# Shaping a minibinder against a LytTR domain

The target is a LytTR family DNA-binding domain-containing protein from Cellulosimicrobium: PATDAAAPSASAAAPPPVAGDPAGGAAPADETLVVTVGTTTRLVRRSAVRWVQAQGDYSRLVTDTEQFLVREPLSDLEERWAPAGFLRVHRSYLVDRAAVTAARFGGAQPALVVAGHEVPVSRRMVPGVREALLGPHRGAP

The starting minibinder has 66 residues: PPPYSEEELRELFDVFMSHGGAFAYNGSPDASPFENFRDFVENMPEEERERFLRRLRRLLRRRRQQ

Here is the predicted structure of the unmutated complex.
């Protein structure tokens, strides 16, 4: 019984200011995406996007409550959003790793659960995705 | 009847997306990008749709004259 070991790990809390972050010194500002709804402009924050699906020349961006389409290749979003924790998991899918709530790496169909949706993981990407989601990368004390 | 043919709407879709357009929709995840755009336009209130289409038609005309 894996049980009493109350993981008293304080996966604490707080958004710690990470001094070891070389990306321009400050965490990247939350990008704002401009979405047209009729004549109304809506602003959608990158931090609201949970996962992205490539659809030809377009990318479908999915939040908890809506989805929208942009004309940007998945590779451009991958590069731009990697500092914010987005991870390429499939040739057609990019996910915010903070939004992953479950992972299945074994079996014939590896996948992640992101915002209640099952997102496939390419088999060849499984080792890297597993490491990025589950591996501790804490060299610092 | 809609105030546009499907053929015109495809051109308006291209010009909209080529000018940095993005749109929110509640369509099926299995629908194509154009099908989602068509639904987006069809679900606009009539007055907003007319303004939106007029703007896109102007952009399309400018692109054709270049």
């Amino acid at each position: 019984p894996a049980t009493d070991a109350a993981a008293p790990s304080a996966s604490a809390a707080a958004p710690p200011p990470v001094a070891g972050d070389p990306a321009g010194g400050a965490a990247p500002a939350d990008e704002t995406l401009v979405v047209t709804v009729g004549t109304t402009t809506r602003l959608v924050r990158r931090s609201a996007v949970r996962w992205v699906q490539a659809q030809g020349d377009y990318s479908r961006l999915v939040t908890d409550t809506e989805q929208f389409l942009v004309r940007e290749p998945l590779s451009d979003l991958e590069e731009r959003w990697a500092p914010a924790g987005f991870l390429r998991v499939h040739r057609s899918y990019l996910v915010d790793r903070a939004a992953v709530t479950a992972a299945r790496f074994g079996g014939a169909q590896p996948a992640l659960v992101v915002a209640g949706h099952e997102v496939p993981v390419s088999r060849r990407m499984v080792p890297g995705v597993r490491e990025a989601l589950l591996g501790p990368h804490r060299g610092a004390p | 009847p809609p105030p546009y043919s499907e053929e015109e709407l495809r051109e308006l879709f291209d010009v909209f997306m080529s000018h940095g357009g993005a749109f929110a929709y509640n369509g099926s995840p299995d629908a194509s990008p154009f099908e989602n755009f068509r639904d987006f336009v069809e679900n606009m209130p009539e007055e907003e749709r007319e303004r939106f289409l007029r703007r896109l038609r102007r952009l399309l005309r400018r692109r054709r004259q270049q």

The site centres on two stretches of target strand, Val34 to Val37 and Gln67 to Val70, with Tyr58, Arg60 and Arg71 nearby. It offers hydrophobic side chains to pack against and backbone to hydrogen-bond with. Every structure and binding effect described here is computed, not measured.

Each design mutates the working design, meaning the best binder so far, which is initially the starting sequence.

## The helices against the target's strands

What does M17L do to a first-helix methionine that rests against target Tyr58, Leu69 and Val70? It is predicted to weaken binding, and no reliable complex emerges. Branched leucine may fit this patch less well than flexible methionine.

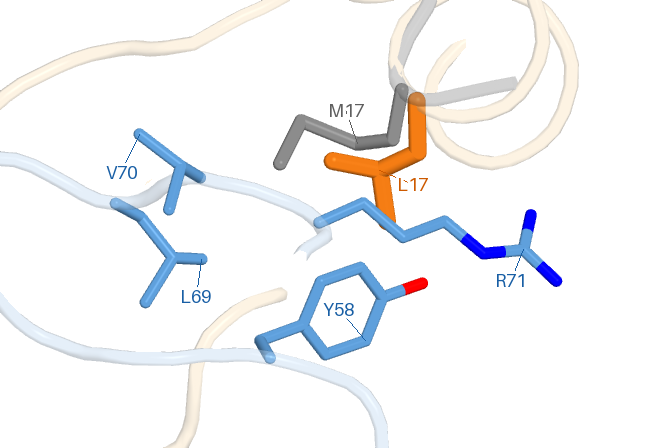
M17L overlaid on the earlier pose, with the old side chain gray, the new one orange, and target Tyr58, Leu69, Val70 and Arg71 blue. Each close-up shows one of several predicted models, with close polar atoms joined by dashes; some don't hold up in repeat predictions, and the text doesn't count them.

How do S18D, F40Y and F52L fare together? Binder Ser18 hydrogen-bonds to target Arg71, Phe40 meets target Val37, and Phe52 grazes target Gly38. The design ranks worse. Aspartate could in principle pair with arginine, but the binder's placement is too uncertain to tell, or to blame any one mutation.

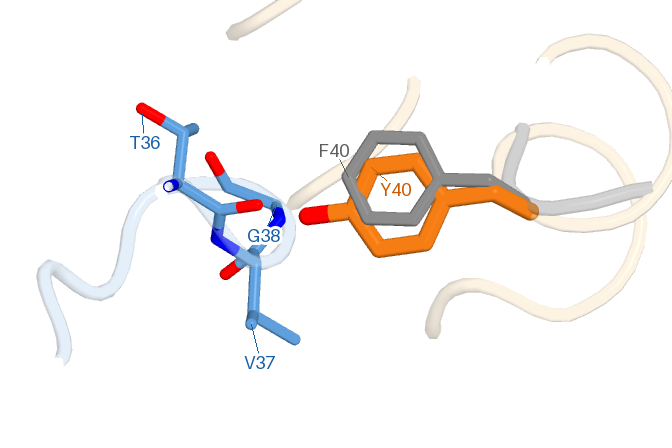
F40Y overlaid on the earlier pose, beside target Thr36, Val37 and Gly38.

What about P33K, which replaces a second-helix proline nestled against target Tyr58 and Leu69? This mutation is expected to hurt. There is no dependable pose, but a long, charged lysine plausibly suits these hydrophobic neighbours less than a compact ring.

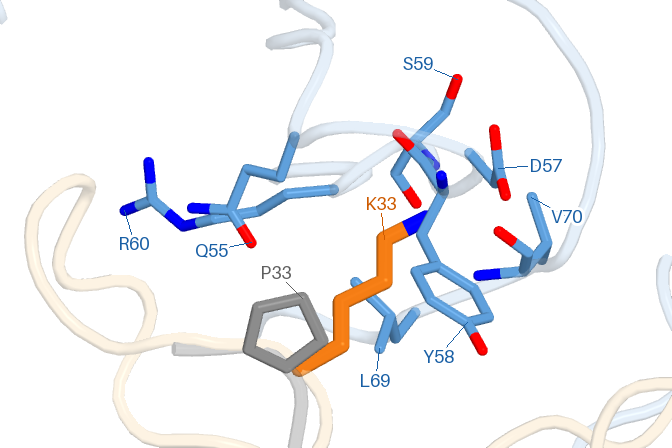
P33K overlaid on the earlier pose, near target Gln55, Tyr58 and Leu69.

## The binder's strand and its surroundings

Binder Tyr25 lies against target Arg60, Gln67, Phe68 and Leu69, sharing a backbone hydrogen bond with Gln67. What happens with Y25D? It underperforms in silico, leaving the new contacts unresolved. Lost nonpolar packing probably outweighs any attraction to target Arg60.

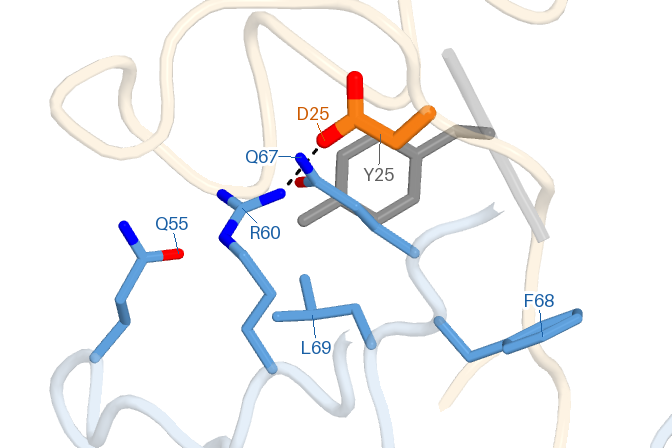
Y25D with target Arg60, Gln67, Phe68 and Leu69.

How does A22Y affect a strand position that touches target Val35 and Val70 and pairs with the backbone of Thr36? It is expected to reduce affinity. The binder cannot be placed with confidence; perhaps tyrosine is too bulky where the backbones come so close.

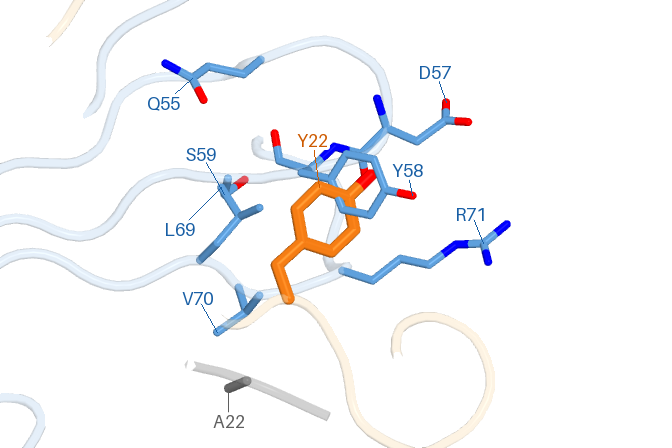
A22Y overlaid on the earlier pose, near target Tyr58, Leu69, Val70 and Arg71.

What does F40Y do alone, at the ring that meets target Val37? It ranks worse, with no clear docking arrangement. Only a hydroxyl is added, which suggests that a polar group is unwelcome there, whether at the interface or within the binder's fold.

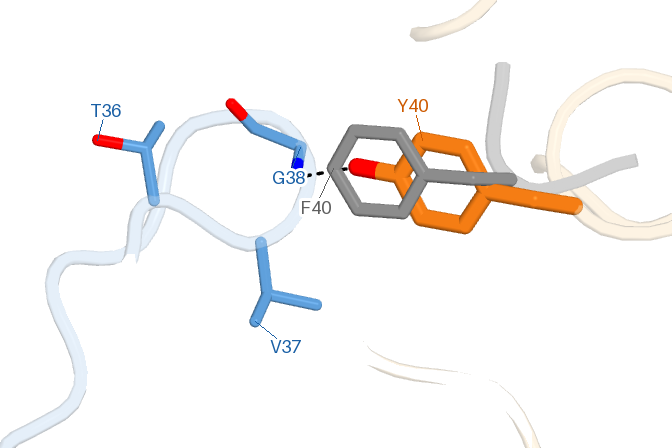
F40Y with target Thr36, Val37 and Gly38.

What if M17P, Y25F and F52L are combined? Binder Met17 and Tyr25 both contact target Leu69, while Phe52 skims target Gly38. The combination is predicted to weaken binding and gives no trustworthy pose. Proline may disrupt the first helix, though its effect is not isolated.

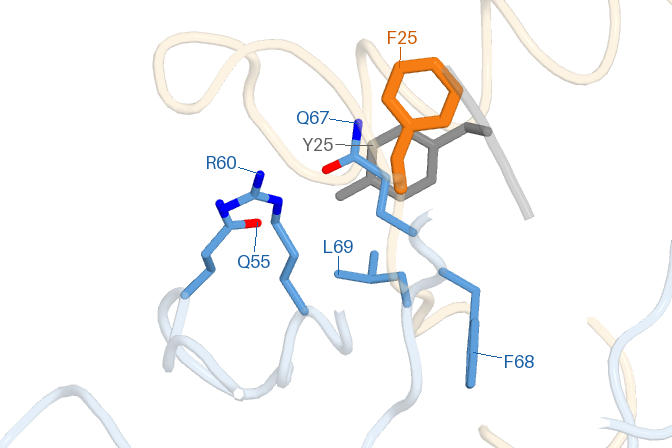
Y25F overlaid on the earlier pose, near target Arg60, Gln67, Phe68 and Leu69.

Binder Phe23 meets target Leu69 through both packing and a backbone hydrogen bond. Does F23Y make a difference? It is expected to hurt. The new geometry is uncertain, but burying a hydroxyl without a partner could be the cost.

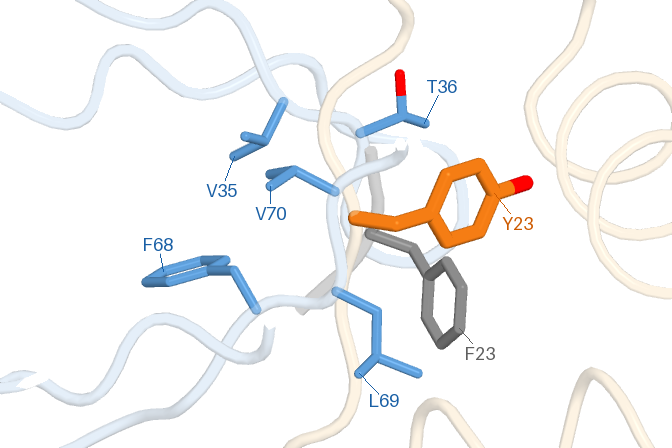
F23Y with target Val35, Phe68, Leu69 and Val70.

## The loops and flanking helices

What follows from G27S, at a loop glycine whose backbone hydrogen-bonds to target Gln67? The design ranks about the same and is not kept. Serine only brushes Gln67, and target Thr36 gains a backbone hydrogen bond with binder Ala24 while losing its packing with binder Phe16. These shifts may cancel out.

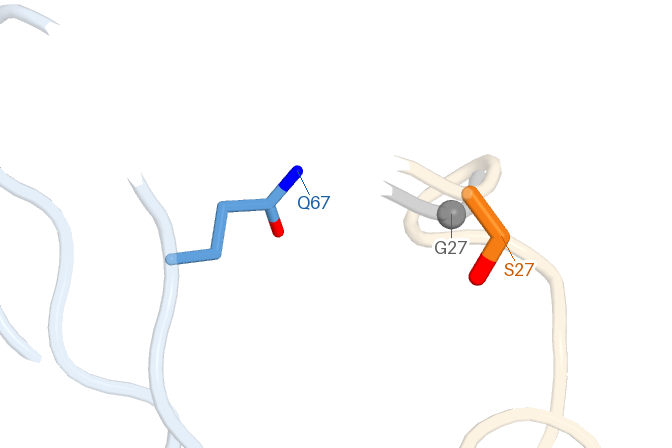
G27S beside target Gln67.

Does F52L matter by itself, when the original ring makes only glancing contact with target Gly38? It underperforms in silico, without a convincing pose. That faint contact does not explain the result; the ring may instead support the binder's own core.

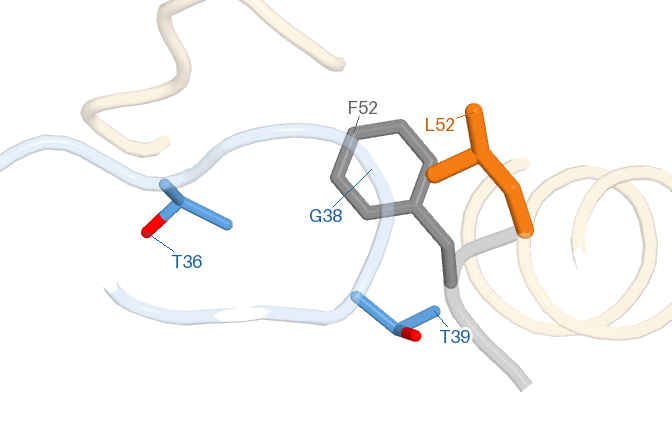
F52L with target Thr36, Gly38 and Thr39.

How about F16L, G27E and P29E? Binder Phe16 leans on target Thr36, Gly27 bonds to target Gln67, and Pro29 lightly touches target Gln55 and Arg60. Together they are expected to reduce affinity. New contacts cannot be assigned, but losing both glycine and proline could reshape the loop.

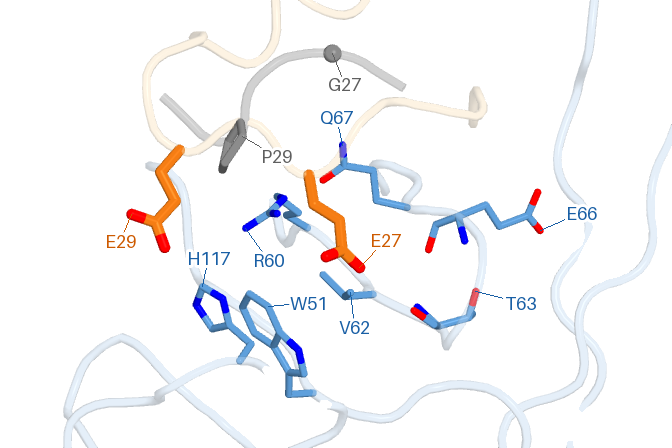
G27E and P29E overlaid on the earlier pose, near target Arg60, Glu66 and Gln67.

What comes of G20V, Y25F and R55E? Of the original residues, only Tyr25 steadily touches the target, around Arg60 and Gln67 to Leu69. This design ranks worse, and its docking is unresolved. Valine might strain a turn that suits glycine, but any of the three could be responsible.

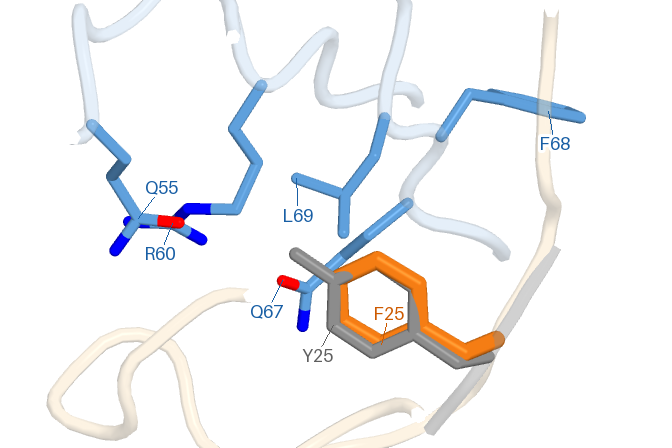
Y25F with target Arg60, Gln67, Phe68 and Leu69.

Where do M17Y, G27H and A31S lead? Binder Met17 covers the patch around target Tyr58, Gly27 bonds to target Gln67, and Ala31 just reaches target Gln55. The trio is predicted to weaken binding. With no reliable complex, the separate contributions remain unclear.

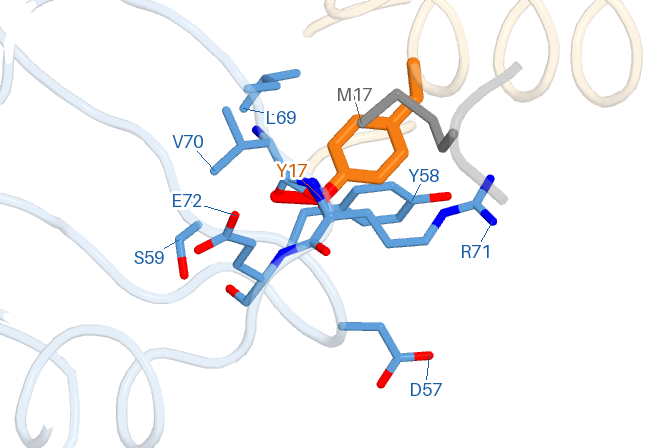
M17Y with target Tyr58, Leu69, Val70 and Arg71.

And M17Y alone, replacing the methionine against target Tyr58, Leu69 and Val70? It too is expected to hurt, and yields no settled pose. Since leucine also ranks worse, the patch seems to prefer a slender, flexible chain to a branch or a ring.

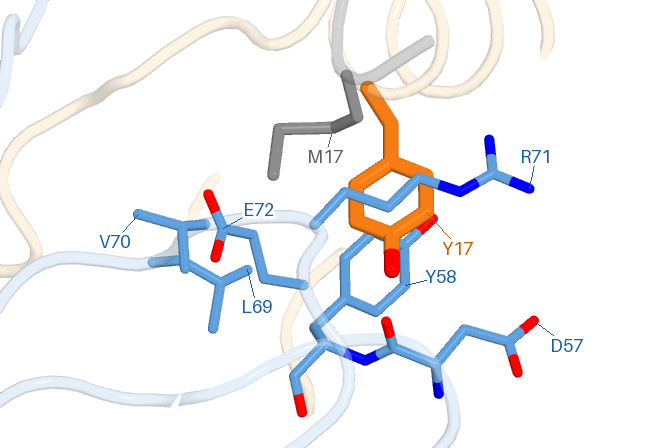
M17Y overlaid on the earlier pose, near target Tyr58, Leu69, Val70 and Arg71.

## The strand's end and the interface rim

The working design is still the starting sequence. What does Y25I do to the tyrosine spanning target Arg60, Gln67, Phe68 and Leu69? It ranks far better and becomes the working design.

Isoleucine keeps the backbone bond to target Gln67 and packs against the same residues except Leu69. Binder Ala24 gains a backbone hydrogen bond with target Thr36, and binder Glu48 meets target Thr39. Meanwhile, binder Phe16 loses its packing on Thr36, and binder Gly27 its bond to Gln67. Unlike aspartate, isoleucine is hydrophobic and favors an extended backbone, so it may seat the neighbouring strand better.

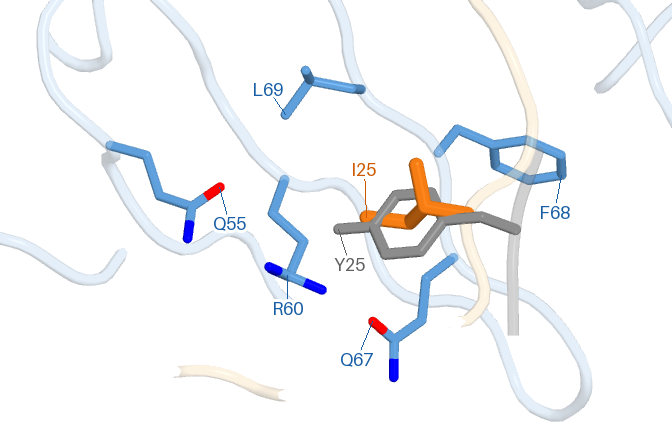
Y25I with target Arg60, Gln67, Phe68 and Leu69.

What happens on adding F16R, A24P and R55D? Binder Phe16 now only grazes target Thr36, Ala24 bonds to that residue's backbone and touches target Val37 and Phe68, and binder Arg55 has no stable target partner. The result outperforms the working design in silico, and all three mutations are carried forward.

Arg16 hydrogen-bonds to the backbone of target Thr36. Pro24, which has no amide hydrogen, loses alanine's bond but adds target Val35 to its packing. Binder Ala22 gains a backbone bond with target Val34, Phe13 reaches target Leu69, and Pro33 reaches target Gln55. Binder Ala22, Phe23 and Phe40 lose packing on target Val35, Leu69 and Thr36, respectively. Proline may fill a hydrophobic hollow while arginine takes over the bonding to Thr36, but no mutation can be credited alone.

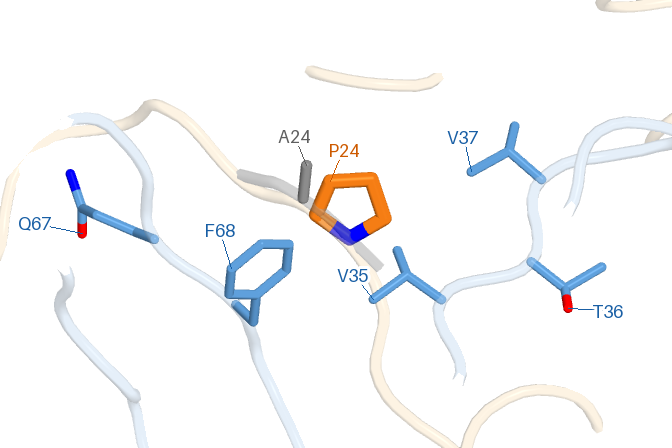
A24P with target Val35, Thr36, Val37 and Phe68.

How do P24A, I25F and D55E compare? Binder Pro24 sits against target Val35, Val37 and Phe68, Ile25 now spans target Arg60 and Gln67 to Leu69, and binder Asp55 makes no lasting target contact. The design ranks far worse and lacks a credible pose. Changing two adjacent packing residues probably matters more than lengthening the acid.

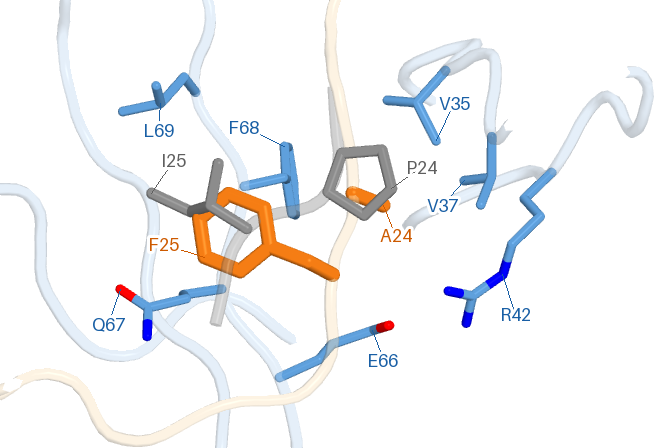
I25F and P24A with target Val35, Val37, Gln67 and Phe68.

What is the effect of N26L, P29S and P33L? Binder Asn26 brushes target Gln67, Pro29 makes a backbone hydrogen bond to target Gln55, and Pro33 rests on target Gln55, Tyr58 and Leu69. The set is expected to reduce affinity sharply. No firm pose shows why, though removing two prolines may loosen this segment.

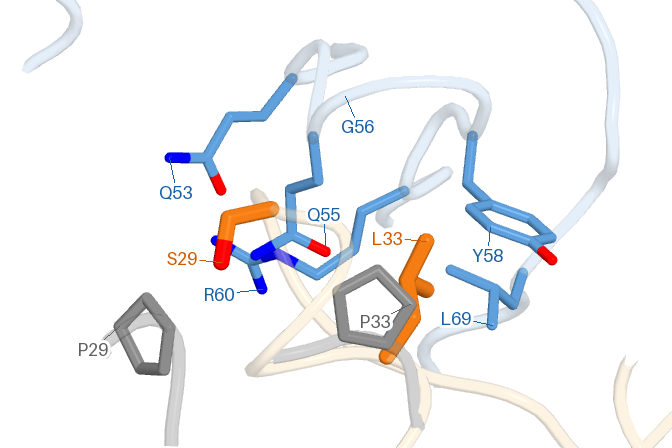
P33L and P29S overlaid on the earlier pose, near target Gln55, Tyr58 and Leu69.

Does R51S change anything, at a third-helix arginine with no consistent target contact? Predicted binding is essentially unchanged, so the working design keeps Arg51. Serine makes only marginal contact with target Thr39, as might be expected of a peripheral position.

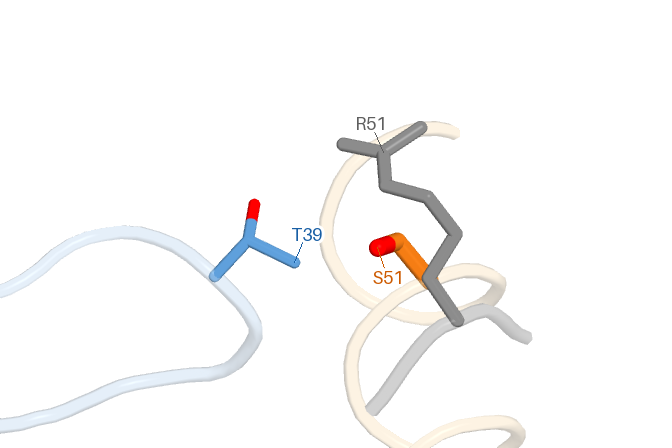
R51S beside target Thr39.

## The whole interface

The best design overall carries F16R, A24P, Y25I and R55D, ranks far better than the start, and has a confidently predicted interface: PPPYSEEELRELFDVRMSHGGAFPINGSPDASPFENFRDFVENMPEEERERFLRDLRRLLRRRRQQ

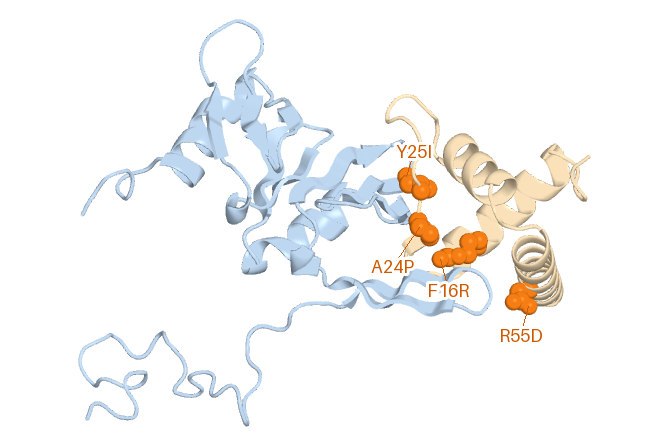
The final complex, with the target pale blue, the binder pale orange and the mutated side chains as orange spheres.

The predictions favor a binder that pairs backbones with this target: binder Ala22, Phe23 and Ile25 hydrogen-bond to target Val34, Leu69 and Gln67, respectively. The clearest preference is for hydrophobic, beta-branched isoleucine at position 25. Binder Pro24, against target Val35, Val37 and Phe68, and binder Arg16, bonding to target Thr36, are favored as a package with R55D.

Around that strand, the predictions favor flexible Met17 and compact Pro33 on the binder, which join its Phe13 in covering target Tyr58 and Leu69. They also favor a small residue at binder position 22 and phenylalanines at 23, 40 and 52, all three rings meeting target Val37. At the polar rim, target Arg71 takes a salt bridge from binder Asp14 and a hydrogen bond from binder Ser18, although neither is tested alone.

On the binder, the predictions argue against charge at 25 or 33, added hydroxyls at 23 or 40, a bulky ring at 22, leucine or tyrosine at 17, and leucine at 52.